# Tuning a minibinder against a PaaI family thioesterase

The target is a PaaI family thioesterase from Sphingosinicellaceae.

Target sequence: MTLPDQLPPYAAMLGLRQQGGALVMPYDVSLIGSPGRLHGGSVAGLMEIAGNLAVRAALAGVSAQVKPINVTVDYLREGALEDTFAEAFLMRIGRRVANVRVEAWQSDRNRPIAAARMNLLIVRQTAA

Starting minibinder, 76 residues: MVEVYNEDGKKIVESDGLKIPLKVEKEDDDYDINLILPKGAKEVMFKIRDGYVHFRVILNDGSIKEFKVKLEDLLQ

A model of the two together, with the target as the first chain:
Amino acid sequence: MTLPDQLPPYAAMLGLRQQGGALVMPYDVSLIGSPGRLHGGSVAGLMEIAGNLAVRAALAGVSAQVKPINVTVDYLREGALEDTFAEAFLMRIGRRVANVRVEAWQSDRNRPIAAARMNLLIVRQTAA
Amino acid sequence: MVEVYNEDGKKIVESDGLKIPLKVEKEDDDYDINLILPKGAKEVMFKIRDGYVHFRVILNDGSIKEFKVKLEDLLQ
Repeated sequence: MTLPDQLPPYAAMLGLRQQGGALVMPYDVSLIGSPGRLHGGSVAGLMEIAGNLAVRAALAGVSAQVKPINVTVDYLREGALEDTFAEAFLMRIGRRVANVRVEAWQSDRNRPIAAARMNLLIVRQTAA
Repeated sequence: MVEVYNEDGKKIVESDGLKIPLKVEKEDDDYDINLILPKGAKEVMFKIRDGYVHFRVILNDGSIKEFKVKLEDLLQ
């Protein structure tokens, strides 16, 4: 399914905000997965959106849709009931595909709670 | 100081002796930027923002180097 050039609806559900070079998921009780811990799906959602935004920023001025091909998530540490941050970087950006790496962290940028590798499809609007 | 030049069909971005080879192809209004891992680095990655390509390089000793170049300089 092709999303519009706006953020997906669940970005609003997660309360995501940009802060400097990172995307922030503010803590909220709705993000609890098990007692005392964040829902892993929320952290994965945060990272997926961060990756999408990094590709869309690289495509600024280009009419295109950016869709996930695949996402691989490594959950490194349990997420505490705190704000969570994610930052995405490109490994490649081409005509049809971008390769993206994402890390998510809370209190220590050097000790991420999760990491993701993503391949994203770029569907460009044809000649006008 | 950051320099951009061509060598053996690849674009080279050089900062403080660190050479980042890139395969850059441009067709019409499209482009493809693909990093090639240089000697001495574990990882090389980038962001494109505000007309710049921002590099982040993790060296084999774990240290991080960051620098940026204009996107247009890579595409010419």

All structures and binding outcomes here come from a structure prediction model, and none has been measured experimentally.

## Strand 4 and the loop leading into it

The first design carries D29Q, in the binder loop just ahead of strand 4, where D29 has no stable contact with the target. The substitution is computed to be unfavorable, so the starting sequence remains the working design. The model cannot place the variant with confidence. The lost negative charge may matter, but no direct contact explains the result.

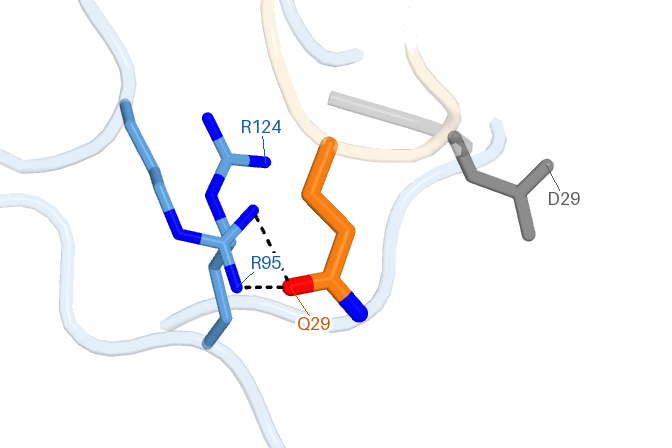
D29Q with target R95 and R124, showing the old side chain in gray, the new one in orange and the target's residues in blue. Here and below, any dashes link polar atoms that lie close in one sampled model; the discussion ignores those that don't recur across predictions.

On strand 4 itself, N34I replaces an asparagine that rests against target R92. This design is less likely to bind, by the model, and has no reliable docked position. A branched hydrocarbon is perhaps a poorer neighbor for the arginine than a polar side chain.

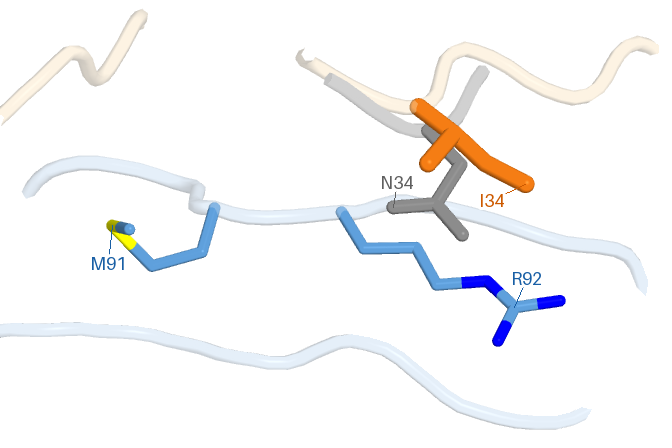
N34I beside target M91 and R92.

Y31A removes a tyrosine that hydrogen bonds to the backbone of target A58. The change is expected to reduce affinity. The alanine only grazes target I93, and is probably too short to span the gap that the ring crosses.

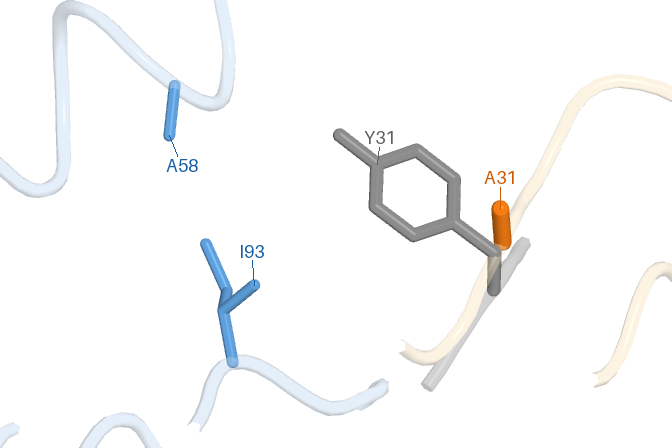
Y31A with target A58 and I93.

D29Q+N34E pairs the loop substitution with an acid in place of the asparagine next to target R92. The combination is computed to be strongly unfavorable, and no dependable pose emerges. It fares worse than D29Q alone, which suggests that the glutamate adds a cost in this setting, though there are no contacts to say why.

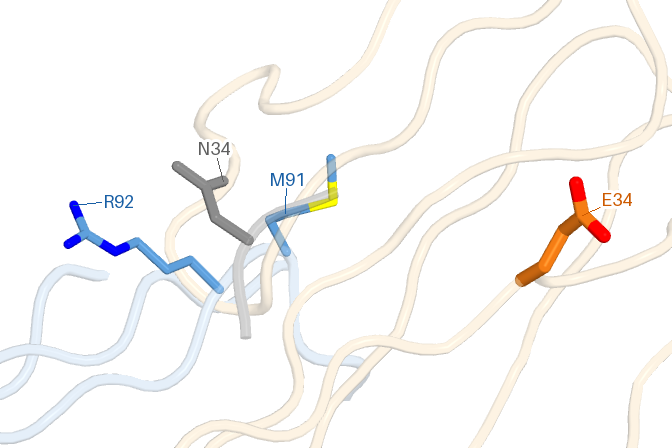
N34E near target M91 and R92, with the variant laid onto the earlier design's pose.

## Across strands 4, 5 and 6

N34Y+R56M changes the same asparagine together with R56 on binder strand 6, which lies against target F89 and close to the like charge of target R109. By the model, this design is less likely to bind. Its placement is uncertain, and the two effects cannot be separated. If removing the arginine relieves any repulsion, that is not enough to carry the pair.

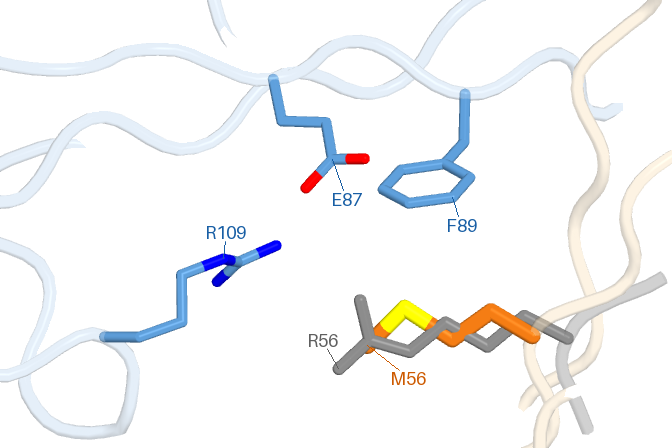
R56M with target E87, F89 and R109.

On strand 5, I48A shortens an isoleucine that leans on A58 in the target's helix. The substitution is computed to be unfavorable, and the model no longer settles on a binding mode. The likely inference is that the binder needs nonpolar bulk here to reach the helix.

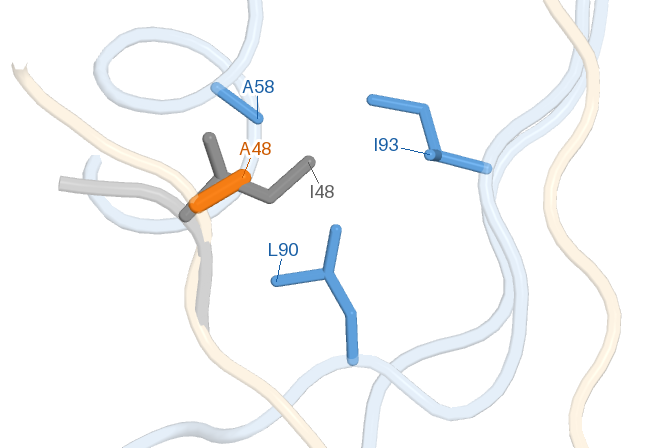
I48A among target A58, L90 and I93.

Y31E puts a carboxylate where the tyrosine bonds to the backbone of target A58. It is expected to reduce affinity sharply, and gives no trustworthy pose. Glutamate lacks the ring, as alanine does, and also brings a charge toward a largely nonpolar patch, which could account for the heavier penalty.

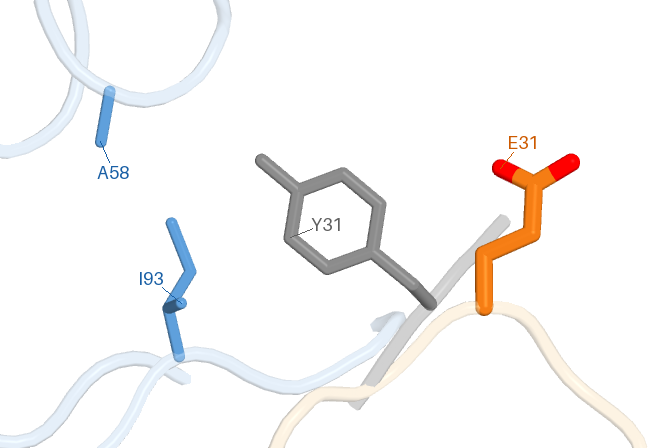
Y31E with target A58 and I93.

L35P, on strand 4, replaces a leucine that only brushes target L90 and M91. The design is far more likely to bind, by the model, and becomes the working design. Proline makes just a glancing contact with target M91, so the contacts do not explain the gain. Its ring restricts the backbone and might hold the strand in a shape suited to docking, but that is conjecture.

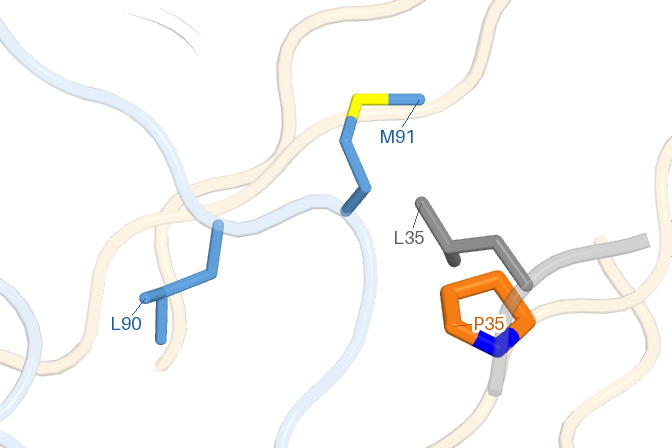
L35P next to target L90 and M91.

## Along the target's strand from E87 to I93

With P35 in place, D32V+K47Q neutralizes two charged binder residues. D32 forms a salt bridge with target R92 and touches G94. K47 forms a salt bridge with target E87, lies against it and F89, and hydrogen bonds to the backbone of target G21. The pair is expected to enhance affinity, and both substitutions join the working design.

V32 now sits against target G94 and R95. Q47 keeps the contact with target F89 and hydrogen bonds to E87 and the backbone of A88. Elsewhere, binder Y31 gains a contact with target V62 and a backbone hydrogen bond to target R124. Target R95 loses its salt bridge with binder E27 and its packing with binder D30, and binder I48 parts from target L90. Valine suits a β strand, and glutamine can both donate and accept hydrogen bonds, so either or both could be responsible.

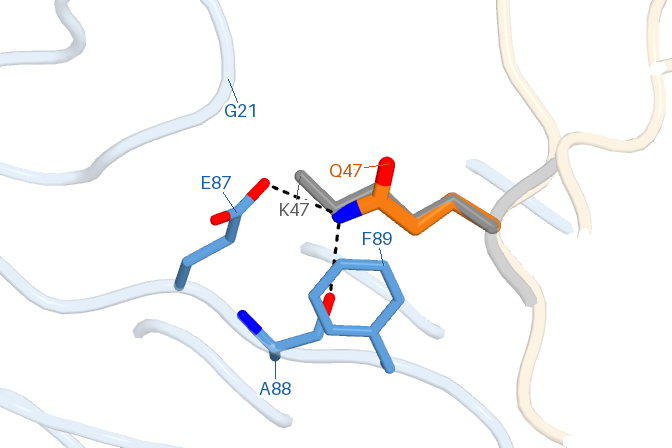
K47Q with target G21, E87, A88 and F89.

V44A+Q47K trims a strand 5 valine at the fringe of target L90 and M91, and restores lysine in place of the glutamine bonded to target E87 and A88. This is computed to be highly unfavorable. The lysine recovers its bonds to target G21 and E87, while A44 scarcely reaches target M91. Binder E27 pairs with target R95 again, and binder Y31 loses target V62 and R124. That reversal hints that position 47 influences how strand 4 sits, although the smaller residue at 44 may share the blame.

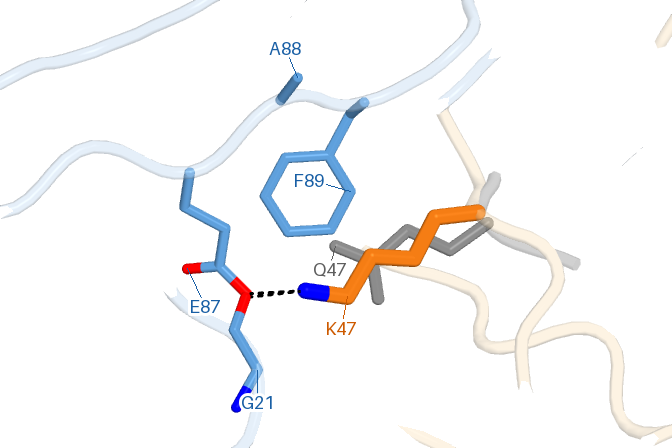
Q47K with target G21, E87, A88 and F89.

F46H alters a strand 5 residue that shares a backbone hydrogen bond with target L90 and nestles against L90, R92 and I93. The model rates this design less likely to bind. Histidine keeps the bond and the packing with target L90, but gives up R92 and I93. Binder Y31 also loses its hold on target A58, V62 and R124, and new contacts from binder N34 to target I93 and from binder R49 to target G20 do not compensate. The smaller, more polar ring probably fills this site less well.

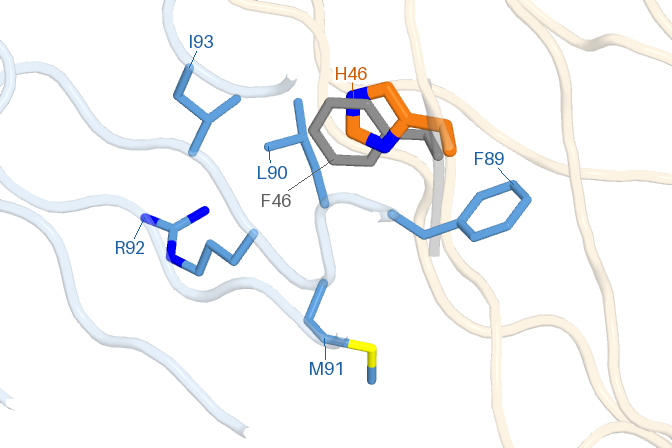
F46H against the target stretch from F89 to I93.

## Strand 4 between the target's helix and I93

Y31F removes only the hydroxyl from the tyrosine, which in the working design bonds to the backbone of target A58, touches target V62 and uses its own backbone to bond with target R124. The substitution is computed to be favorable and is carried forward.

F31 loses the bond to target A58, keeps V62 and R124, and adds packing against L59. Elsewhere, binder M45 loses contact with target R101. Read alongside the alanine and glutamate designs, this suggests that the aromatic ring is what counts at position 31, and that the hydroxyl's hydrogen bond is dispensable.

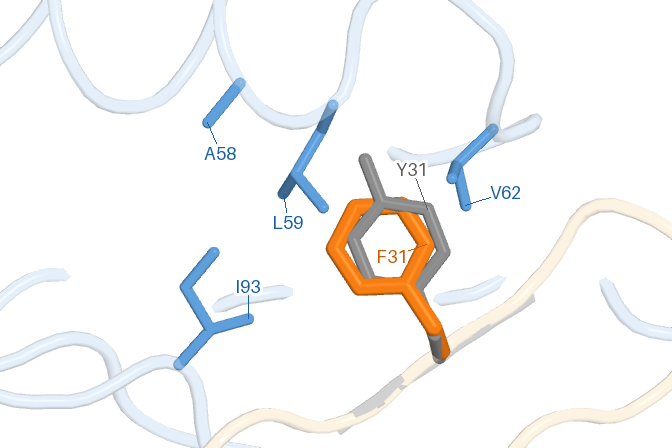
Y31F with target A58, L59, V62 and I93.

I33D changes a residue whose backbone hydrogen bonds to the backbone of target I93. A large reduction in affinity is expected. The aspartate has no lasting contact with the target, and the whole binder shifts. Binder E25 and D30 lose their salt bridges to target R95, and D30 its packing with target R124. Instead, binder N34 bonds to the backbone of target I93, and binder R49 meets target G20 and G21. Aspartate is a poor strand former, so it plausibly disturbs the geometry needed for pairing. Even a backbone contact can depend on the side chain behind it.

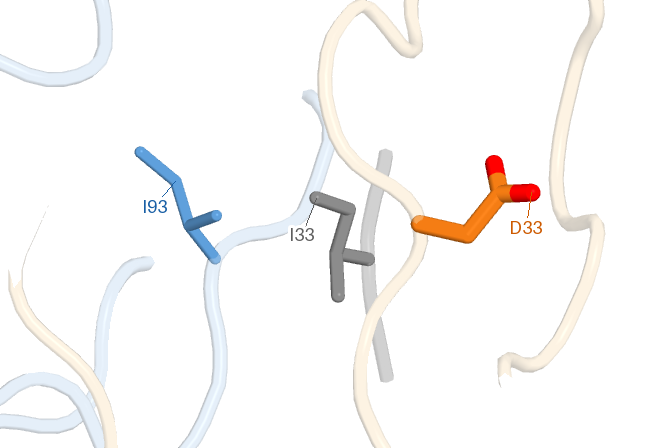
I33D opposite target I93.

## Around the rim of the interface

D29E lengthens the loop aspartate, which now lightly touches target G61 and V62. The change is computed to be neutral, and the working design keeps D29. Glutamate makes the same faint contacts. Given the earlier cost of glutamine, charge may matter more than length here, though the two were tried in different backgrounds.

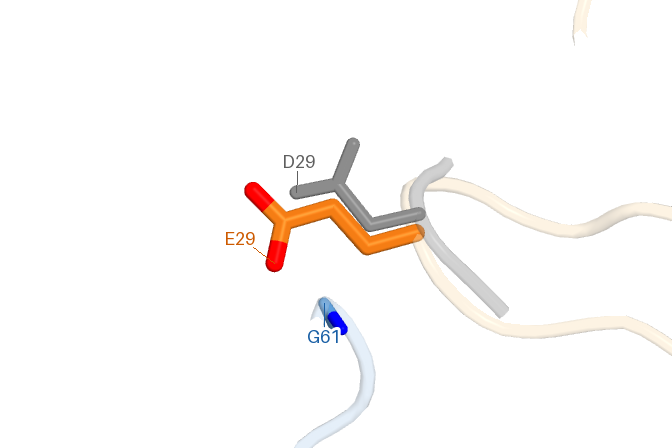
D29E near target G61.

On binder strand 3, E25A removes a glutamate that forms a salt bridge with target R95. Predicted affinity is essentially unchanged, and the substitution is not kept. Alanine makes no persistent contact, so the bridge seems to contribute little, perhaps because binder D30 also pairs with that arginine.

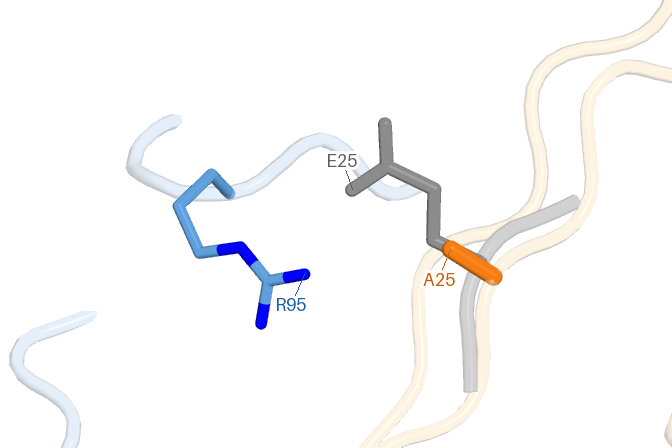
E25A with target R95.

N34E is now made alone, replacing the asparagine that lies against target R92. By the model, the design is about as likely to bind as before, and N34 stays. The glutamate keeps the packing and adds a salt bridge to target R92, whose benefit may be offset by the cost of stripping water from the charges. Its poor showing alongside D29Q evidently depends on the surrounding sequence.

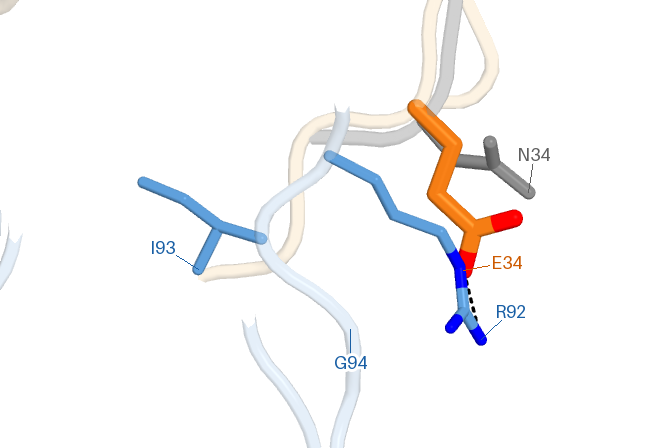
N34E with target R92, I93 and G94.

V44H puts a larger, polar ring in place of the valine that skims target L90 and M91. It is expected to reduce affinity, so the valine is retained. Histidine hardly meets target M91, and neighboring binder E43 loses its packing against that methionine. Valine probably serves more by supporting strand 5 than by touching the target.

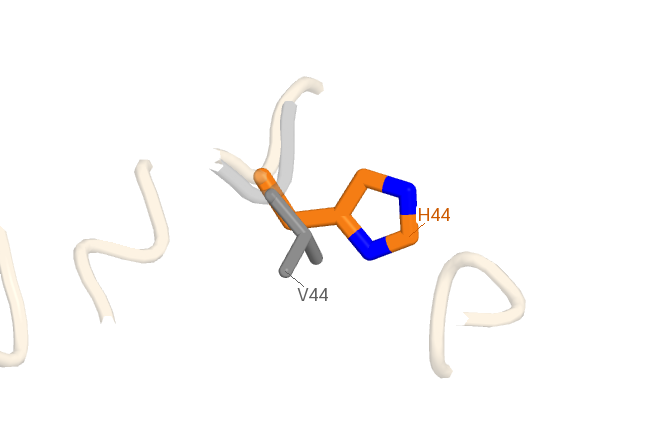
V44H, with no target residue close enough to be drawn.

## The interface as a whole

The best design overall is Y31F+D32V+L35P+K47Q, which by the model is far more likely to bind than the starting sequence and has a confidently predicted interface.

Final sequence: MVEVYNEDGKKIVESDGLKIPLKVEKEDDDFVINPILPKGAKEVMFQIRDGYVHFRVILNDGSIKEFKVKLEDLLQ

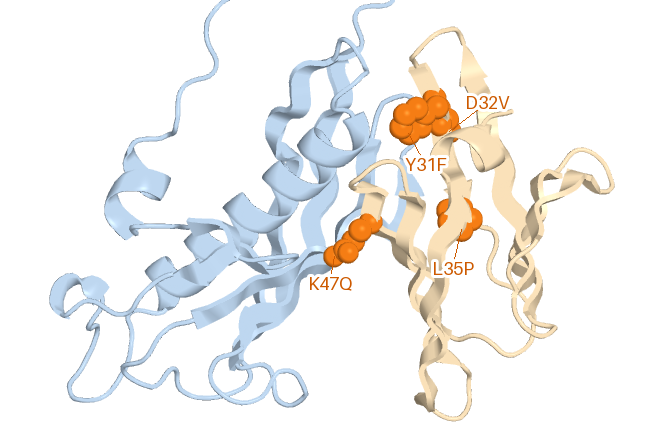
The whole final complex, with the target in pale blue, the binder in pale orange and the side chains that differ from the start as orange spheres.

The predictions favor a binder that grips the target's strand through backbone hydrogen bonds, from binder I33 to target I93 and from binder F46 to target L90, with nonpolar side chains around them. That means phenylalanine at 46, isoleucine at 33, isoleucine at 48 against target A58, and phenylalanine at 31 against target L59 and V62. They also favor proline at 35 and valine at 44, although neither makes much contact. Valine at 32 and glutamine at 47 are favored as a pair over the original charged residues.

At the rim, the predictions accept either acid at 29 and, in the final background, asparagine or glutamate at 34. Adding a salt bridge at 34 or removing one at 25 makes little computed difference. The changes they disfavor are a small or acidic residue at 31, aspartate at 33, histidine at 44 or 46, alanine at 48, isoleucine at 34 and glutamine at 29.